Scientist: The target is a cytochrome c from the marine bacterium Polaribacter, possibly just one domain of it. Cytochromes c are small heme proteins that carry electrons.
Target sequence: MNNYFKIIKKYVLFFIVLSLTSCLTNVEDEVEIDPCLDITFSVSVKPIIDAHCVQCHGNGGIYPNLTSYNLISLVAGKIKSEVVSREMPKEESLTQDQIDAIVCWVDSGALNN
Starting binder, 64 residues: PKIEVDLDNRVVEILNDQGRALMAFEIDKDNELHPYPGKAPGVSPAFIDEMHEQAAAAVRAALN

Modelled complex:
């Protein structure tokens, strides 16, 4: 007779523990960090272009001008392709984070943000 | 479209009604206009030719 009560208590305790773990499973629903979330032209992309591209892509050069948002935006797809392939810049390497920032910006619509 | 001449940067920008660039020209040292290699999707060769004429007129007016 005590064995049945002991078994029932064991199952009730087990079910209570299972109910609590359901809340823990819902908490494991981690917010995925979008690596593009904070990428903007003004903070993320323009400084990279100014530091690494405008030496050859400045005013009066033989290469396309990349000194303003409007000009940069007209060739944004080409910029993405060249940095992803590592064809550009020719004499230095962008970090993967710098490439990813450019890709994020272009893929988000190349906005003047 | 809106035509904006920037003689300091030696460019002419062609913008839509929302202020976004559709195409551009670079102004060389002889004040001749050359199409910028990038353009917005849907910009036709006929549009480029029309804008080239209007941009050239705008540059002449800005130079006097």
């Amino acid at each position: 007779m005590n064995n049945y009560f002991k078994i029932i208590k064991k199952y009730v305790l087990f079910f209570i523990v299972l109910s609590l773990t359901s809340c823990l499973t819902n908490v494991e629903d981690e917010v995925e960090i979008d690596p593009c979330l904070d990428i903007t032209f003004s903070v993320s992309v323009k400084p990279i272009i100014d530091a690494h591209c405008v030496q050859c892509h400045g005013n009066g050069g033989i290469y396309p001008n990349l000194t303003s948002y409007n000009l940069i935006s007209l060739v944004a797809g080409k910029i993405k392709s060249e940095v992803v392939s590592r064809e550009m810049p020719k004499e230095e390497s962008l970090t993967q984070d710098q490439i990813d920032a450019i890709v994020c910006w272009v893929d988000s619509g190349a906005l003047n943000n | 479209p809106k035509i904006e001449v920037d003689l300091d940067n030696r460019v002419v920008e062609i913008l839509n009604d929302q202020g976004r660039a559709l195409m551009a020209f670079e102004i060389d040292k002889d004040n001749e206009l050359h199409p910028y290699p990038g353009k917005a999707p849907g910009v036709s060769p006929a549009f480029i030719d029309e804008m080239h004429e209007q941009a050239a007129a705008a540059v002449r007016a800005a130079l006097n």
Which part of the target does the binder sit on?

Colleague: A loop running from N59 to S68, plus one face of the helix after it, with N70, L71, S73, L74, V75 and K78. It is a mixed surface. Target P64, L71, L74 and V75 offer a greasy patch, while N59, N65 and N70 offer hydrogen-bonding groups around it.

Scientist: And how does the starting binder use it?

Colleague: Its Y36, in a loop, does the most. It lies against target P64, N65, L71, L74 and V75, and its side chain hydrogen-bonds to the backbone of N65 and L71. Next to it, P37 touches P64. A21 rests on N70 and L74, E13 hydrogen-bonds to N70, and N9 hydrogen-bonds to N59. Nobody has measured binding here: both the structures and the effects we discuss are computed by a structure prediction model.

Scientist: The first candidate is E26F. What does E26 do beforehand?

Colleague: It sits on the binder's third strand and only grazes target P64 and N65. The swap to phenylalanine is predicted to improve binding, so this candidate becomes the running best. F26 now lies firmly against P64, and the binder's P37 gains contact with V75. Y36 gives up its hydrogen bond to L71 and its contact with L74. A likely reason for the gain is that a greasy ring suits a proline better than a charged carboxylate does.

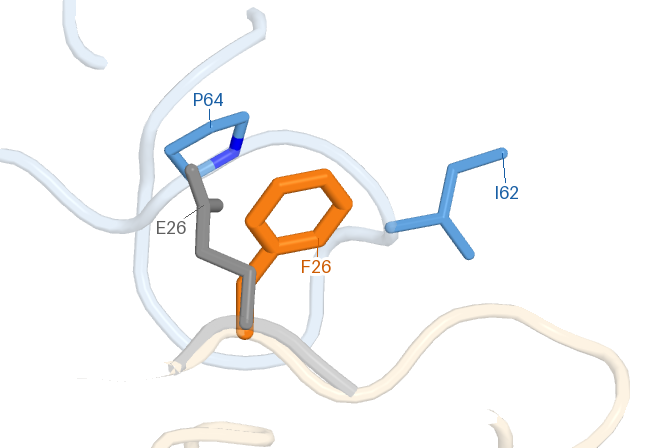
Close-up of E26F with the old binder laid onto the new pose, showing the old side chain in gray, the new one in orange and target residues I62 and P64 in blue. Each close-up shows one of several predicted models, with close polar atoms joined by dashes; a bond that most other predictions lack is treated as absent in the text.

Scientist: Next is P37A, in the loop beside Y36. What is at stake there?

Colleague: In the running best, P37 rests on target V75 and K78. Losing it is predicted to be severely damaging, and the running best stays. The model no longer places A37 against the target with any confidence. Alanine is smaller and more flexible than proline, so it probably offers less surface and holds the loop less firmly.

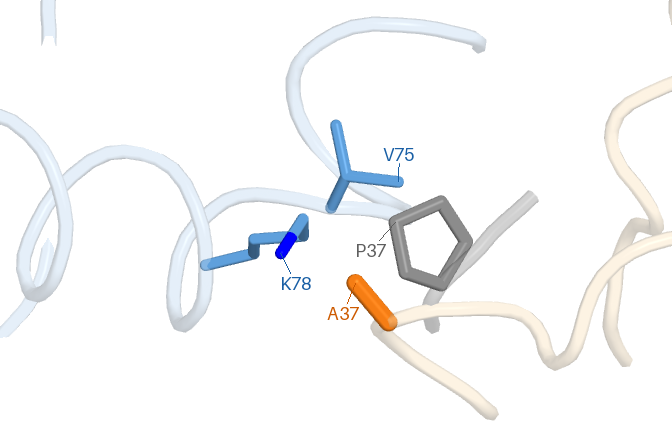
Close-up of P37A, with target residues V75 and K78.

Scientist: Then P37W goes the other way in size, from the same contacts with V75 and K78.

Colleague: This one is also predicted to impair binding badly, and it is not carried forward. W37 still reaches V75 but no longer K78. The side chain is probably too bulky for a spot that proline fills neatly.

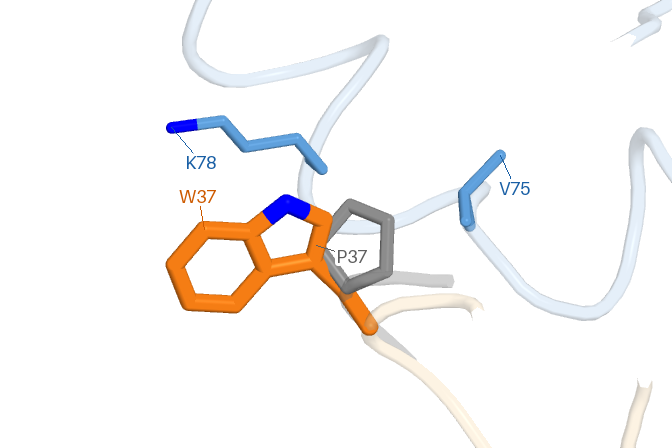
Close-up of P37W, with target residues V75 and K78.

Scientist: Y36H changes the residue next door. Y36 currently covers P64, N65, L71 and V75 and bonds to the backbone of N65.

Colleague: The prediction is a large loss, so Y36 stays. H36 has no reliably modelled position on the target. Histidine is smaller and more polar than tyrosine, which probably makes it a weaker partner for this greasy patch.

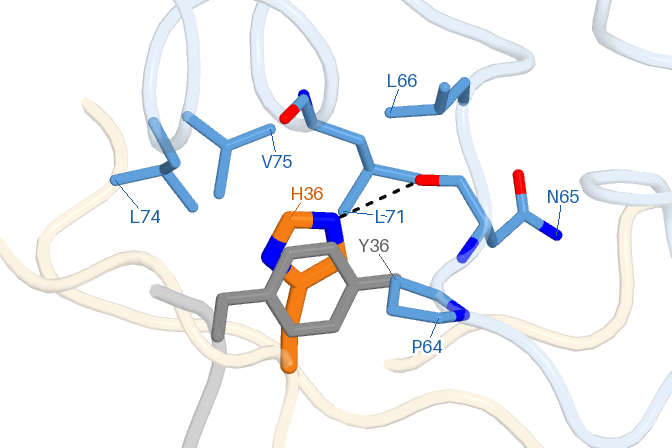
Close-up of Y36H, with target residues P64, N65, L66, L71, L74 and V75.

Scientist: L15Y is on the second strand, where L15 only brushes target N70. What happens with a larger, aromatic residue?

Colleague: Binding is predicted to suffer heavily, and the candidate is dropped. Y15 keeps no lasting contact with the target. Elsewhere, N9 loses its packing on N59, and the backbone of G19 loses a hydrogen bond to N70. Perhaps the extra bulk shifts the binder slightly, since the damage shows up away from position 15.

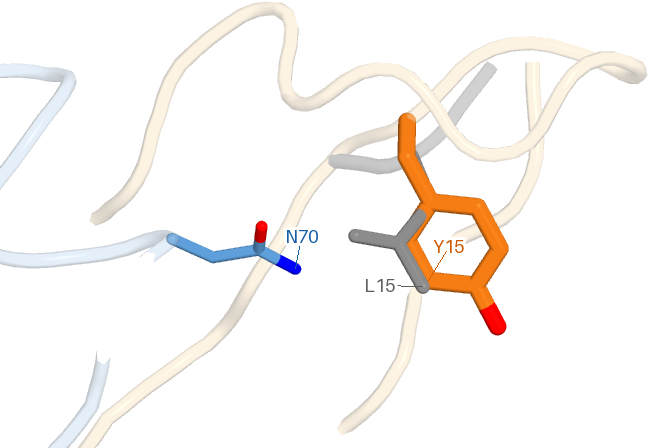
Close-up of L15Y, with target residue N70.

Scientist: Now three loop swaps together: R20Y+K29E+Y36F. R20 lies on target Y69, K29 has no steady contact, and Y36 has the role you described.

Colleague: Together they are predicted to be very damaging, and the running best is unchanged. Y20 still lies on Y69, E29 just grazes I62, and F36 covers the same residues as Y36 did. What clearly goes missing is the hydrogen bond to the backbone of N65, because phenylalanine has no hydroxyl. That may contribute, but the three swaps can't be separated.

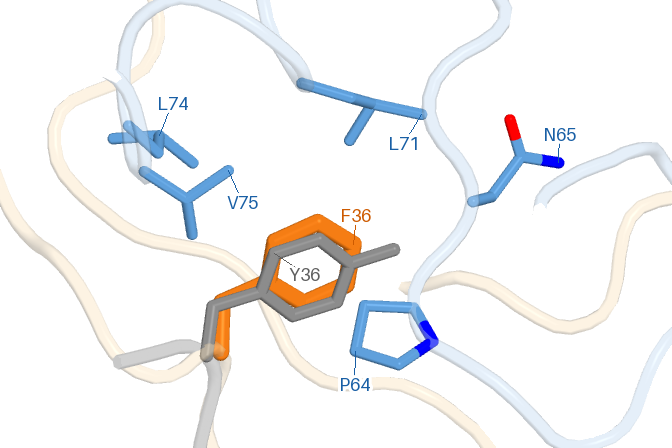
Close-up of Y36F, with target residues P64, N65, L71, L74 and V75.

Scientist: K29Q takes position 29 alone, again starting from a lysine without steady contact.

Colleague: It is predicted to be advantageous, and it becomes the running best. Q29 settles against target I62. Glutamine has no charge, so it probably rests more easily beside a greasy isoleucine.

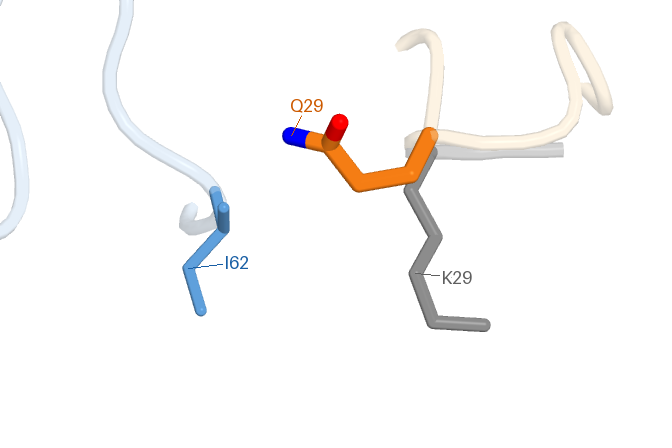
Close-up of K29Q, with target residue I62.

Scientist: The next candidate is R20H+D28N+Q29K+K39T, which puts lysine back at 29. R20 lightly touches Y69, N70 and S73, D28 touches nothing steadily, Q29 is on I62, and K39 grazes L74.

Colleague: The group is predicted to improve binding and is carried forward whole. K29 now holds the contact with I62 itself, so lysine can do that job in this setting. T39 forms a backbone-to-backbone hydrogen bond with L74, N28 skims I62, and H20 keeps only a light touch on N70. The binder's R10 also gains a hydrogen bond to the backbone of G61, and V11 gains packing on N65, while F26 lets go of I62. The extra hydrogen bonds may help, but no single swap can take the credit.

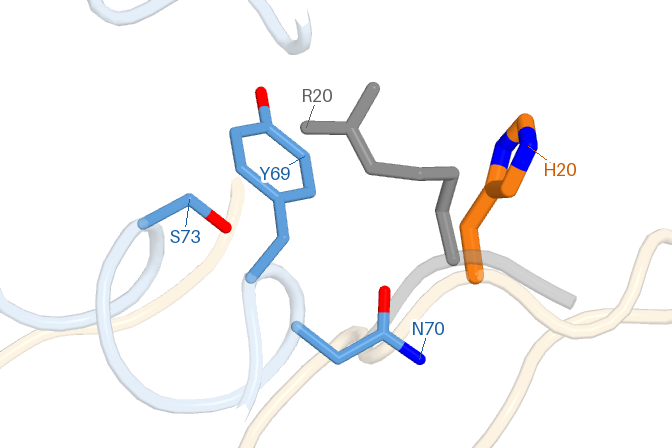
Close-up of R20H, with target residues Y69, N70 and S73.

Scientist: Then R10M+L22F+Y36E. R10 lies on target G60 and bonds to the backbone of G61, L22 brushes L74, and Y36 still covers its patch.

Colleague: That combination is predicted to be highly damaging, and it is left behind. None of the three new side chains is placed with confidence. A negative charge at 36 would face mostly greasy residues, and methionine can't replace arginine's hydrogen bond, so either could contribute. The candidate doesn't say which matters more.

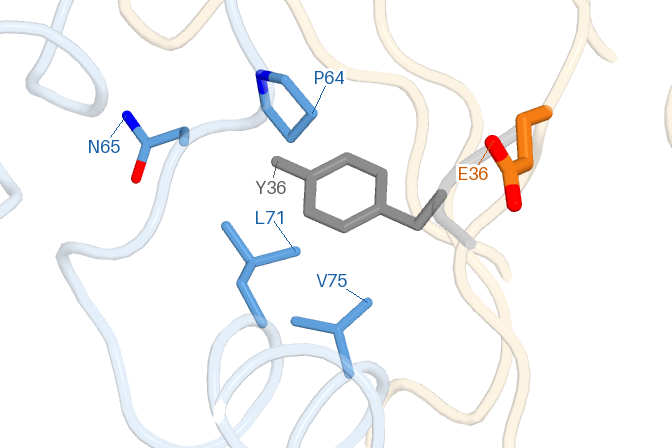
Close-up of Y36E with the variant laid onto the earlier design's pose, and target residues P64, N65, L71 and V75.

Scientist: D8E looks minor: same charge, slightly longer, in a loop where D8 just grazes target G60.

Colleague: Even so, it is predicted to impair binding, though less drastically than the other losses so far. The running best keeps D8. E8 grazes G60 just as D8 did, so the contacts don't explain the drop.

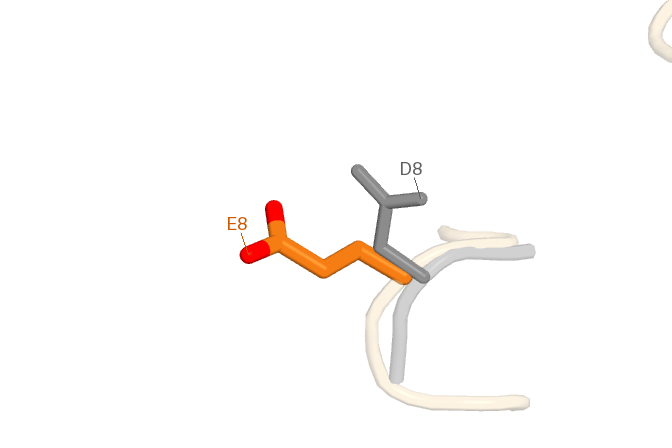
Close-up of D8E, where no target residue is close enough to be drawn.

Scientist: A55S is on the binder's helix, where A55 has no steady contact with the target. Does it matter?

Colleague: In the prediction it matters a great deal: binding is strongly impaired, and A55 stays. S55 doesn't touch the target either. However, R10 loses its hydrogen bond to the backbone of G61, and F26 loses its packing on Y63. The effect is presumably indirect, passed through the binder's own fold, but the contacts don't show how.

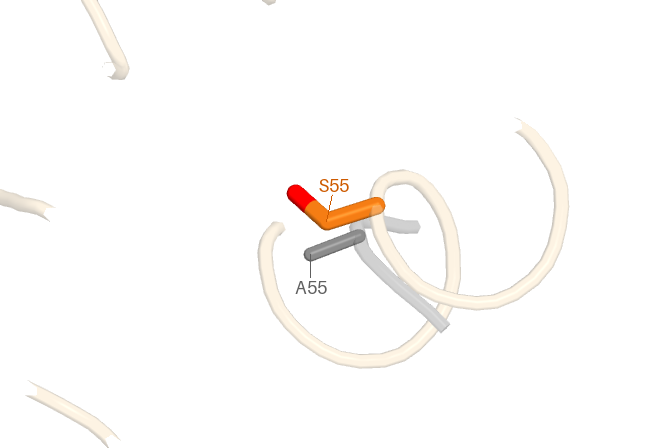
Close-up of A55S, where no target residue is close enough to be drawn.

Scientist: A21S is the same kind of swap, but in a loop at the interface, with A21 on target N70 and L74.

Colleague: Here serine is predicted to be tolerated, with binding about the same, so the running best keeps alanine. S21 stays on L74 but loses N70. The two side chains are close in size, which probably explains the small effect.

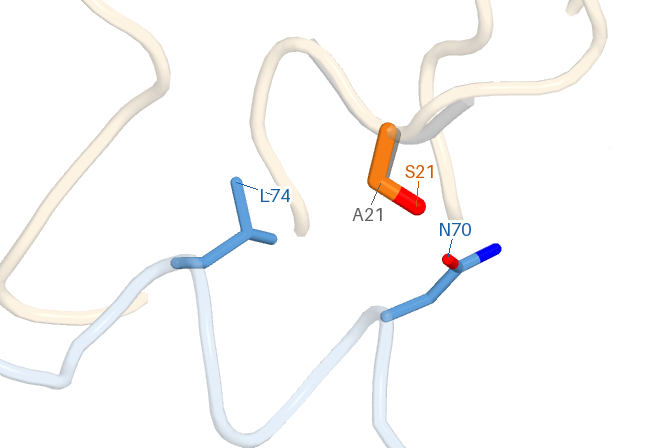
Close-up of A21S, with target residues N70 and L74.

Scientist: D8E comes back in D8E+N28D+E32R. D8 grazes G60, N28 grazes I62, and E32, on the fourth strand, touches nothing steadily.

Colleague: As a set they are predicted to be severely damaging, so none is kept. All three new residues lack steady target contact. R10 loses its bond to G61, V11 its packing on N65, and K29 its hold on I62. D8E alone is already predicted to cost something, but the much larger loss can't be pinned on either of the others. Two of the swaps change charge, which may disturb the binder's own fold.

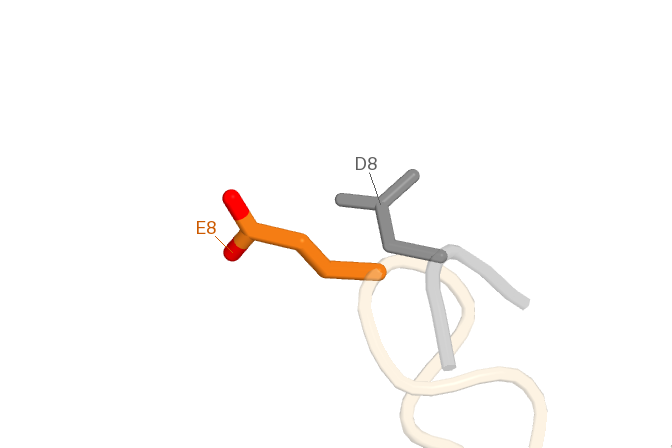
Close-up of D8E, where no target residue is close enough to be drawn.

Scientist: A21I+Y36M+E53R revisits two interface loops. A21 is on N70 and L74, Y36 covers P64, N65, L71 and V75 with its bond to N65, and E53, on the helix, has no steady contact.

Colleague: This trio is predicted to be advantageous and becomes the running best. I21 holds both N70 and L74. M36 covers P64, L71, L74 and V75, giving up N65 and the hydrogen bond. R53 stays clear of the target. Elsewhere, F26 adds N65, N9 hydrogen-bonds to N59, and the backbone of K29 bonds to that of G60, though R10 loses its bond to G61. More greasy surface over the helix probably helps, although the credit is shared. It also shows that the tyrosine's hydroxyl isn't indispensable.

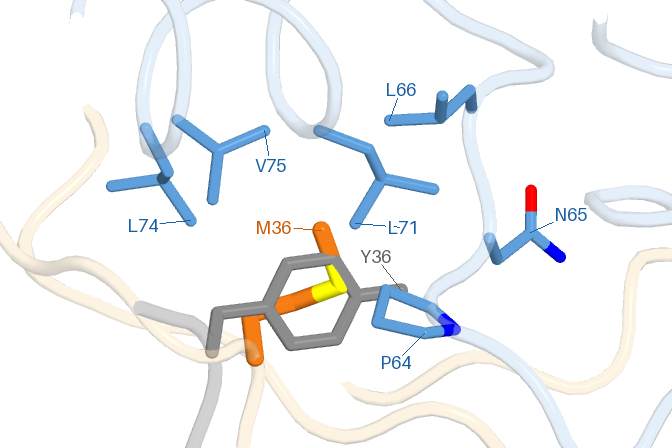
Close-up of Y36M, with target residues P64, N65, L66, L71, L74 and V75.

Scientist: N9K+I21L+G38W changes three loop positions. N9 bonds to N59, I21 is on N70 and L74, and G38 lightly touches L74 and V75.

Colleague: The model predicts a large loss for the group, and the running best holds. None of the new residues gets a dependable position. Tryptophan in place of glycine is a huge jump in size, so crowding is a fair suspicion, but the other two swaps could also be at fault.

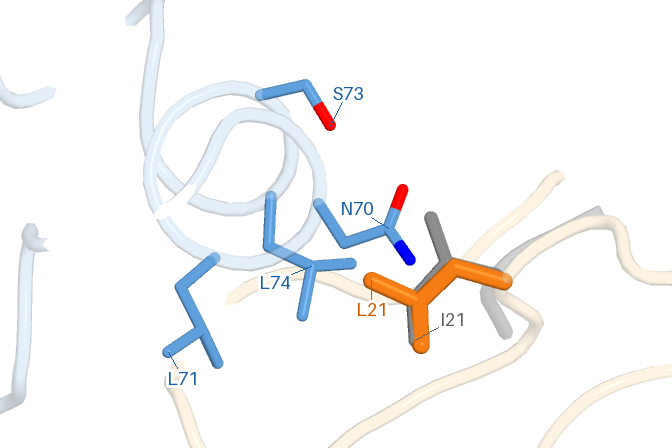
Close-up of I21L, with target residues N70, L71, S73 and L74.

Scientist: What about A24V+I27S+M36E+P37S? A24 brushes L71 and L74, I27 brushes G60, M36 covers P64, L71, L74 and V75, and P37 sits on P64, V75 and K78.

Colleague: It is predicted to be extremely damaging, and it goes no further. All four new side chains lack a trustworthy placement. Charge at 36 and a small polar residue at 37 both swap greasy surface for polarity beside the target's greasy patch. That is a plausible cause, though the group can't be untangled.

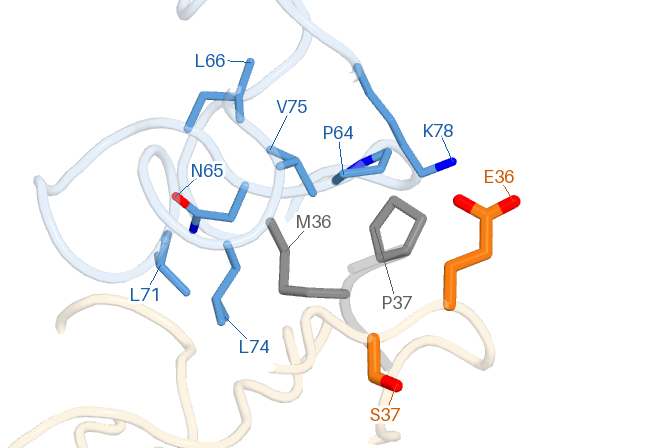
Close-up of M36E and P37S with the variant laid onto the earlier design's pose, and target residues P64, N65, L66, L71, L74, V75 and K78.

Scientist: F26N returns to position 26, where F26 now lies on target Y63, P64 and N65.

Colleague: Asparagine there is predicted to impair binding greatly, so F26 remains. N26 does form hydrogen bonds to the backbone of Y63 and N65, and the backbone of N9 gains one to N65. Against that, the packing of the ring is gone, and so is the backbone bond between K29 and G60. The new hydrogen bonds probably don't make up for the lost greasy contact.

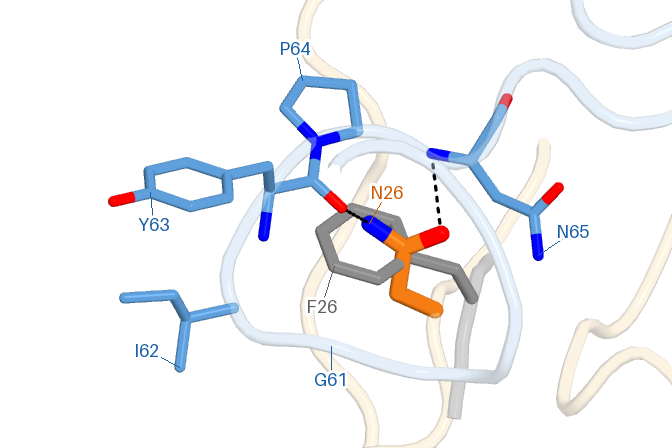
Close-up of F26N, with target residues G61, I62, Y63, P64 and N65.

Scientist: Which candidate is best overall, and how does it differ from the start?

Colleague: The one that brought in A21I+Y36M+E53R. It also carries R20H, E26F, D28N and K39T, with lysine at 29 as in the start. It is predicted to bind far better than the starting binder, and its modelled interface is confident.
Best binder sequence: PKIEVDLDNRVVEILNDQGHILMAFFINKDNELHPMPGTAPGVSPAFIDEMHRQAAAAVRAALN

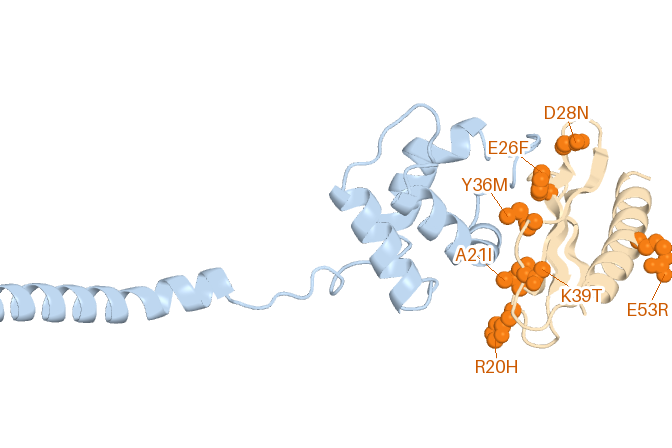
The whole final complex, with the target in pale blue, the binder in pale orange and the side chains that differ from the start as orange spheres.

Scientist: So what does this target want from a binder?

Colleague: The predictions favor greasy side chains at a few key binder positions. Position 26 wants a phenylalanine against Y63, P64 and N65; glutamate and asparagine both do worse there. Position 37 wants proline, since alanine and tryptophan each fail alone. Position 36 wants a sizeable, mostly nonpolar side chain over P64, L71 and V75. Tyrosine and methionine both serve, histidine fails, and glutamate appears only in failing groups. Phenylalanine is unsettled, because it was tried only alongside other swaps.

Scientist: And around that core?

Colleague: Position 21 accepts alanine or serine about equally, and isoleucine is part of an improving group. At 29, lysine or glutamine can rest on I62. At the polar edge, N9 bonds to N59, E13 to N70, and R10 packs on G60. These look worth keeping, though E13 is never varied and the other two change only in groups. What the predictions disfavor is charge or strong polarity against the greasy patch, and bulk where proline fits. They also warn against casual changes at L15, D8 and A55, which touch the target little or not at all yet are predicted to cost binding when swapped.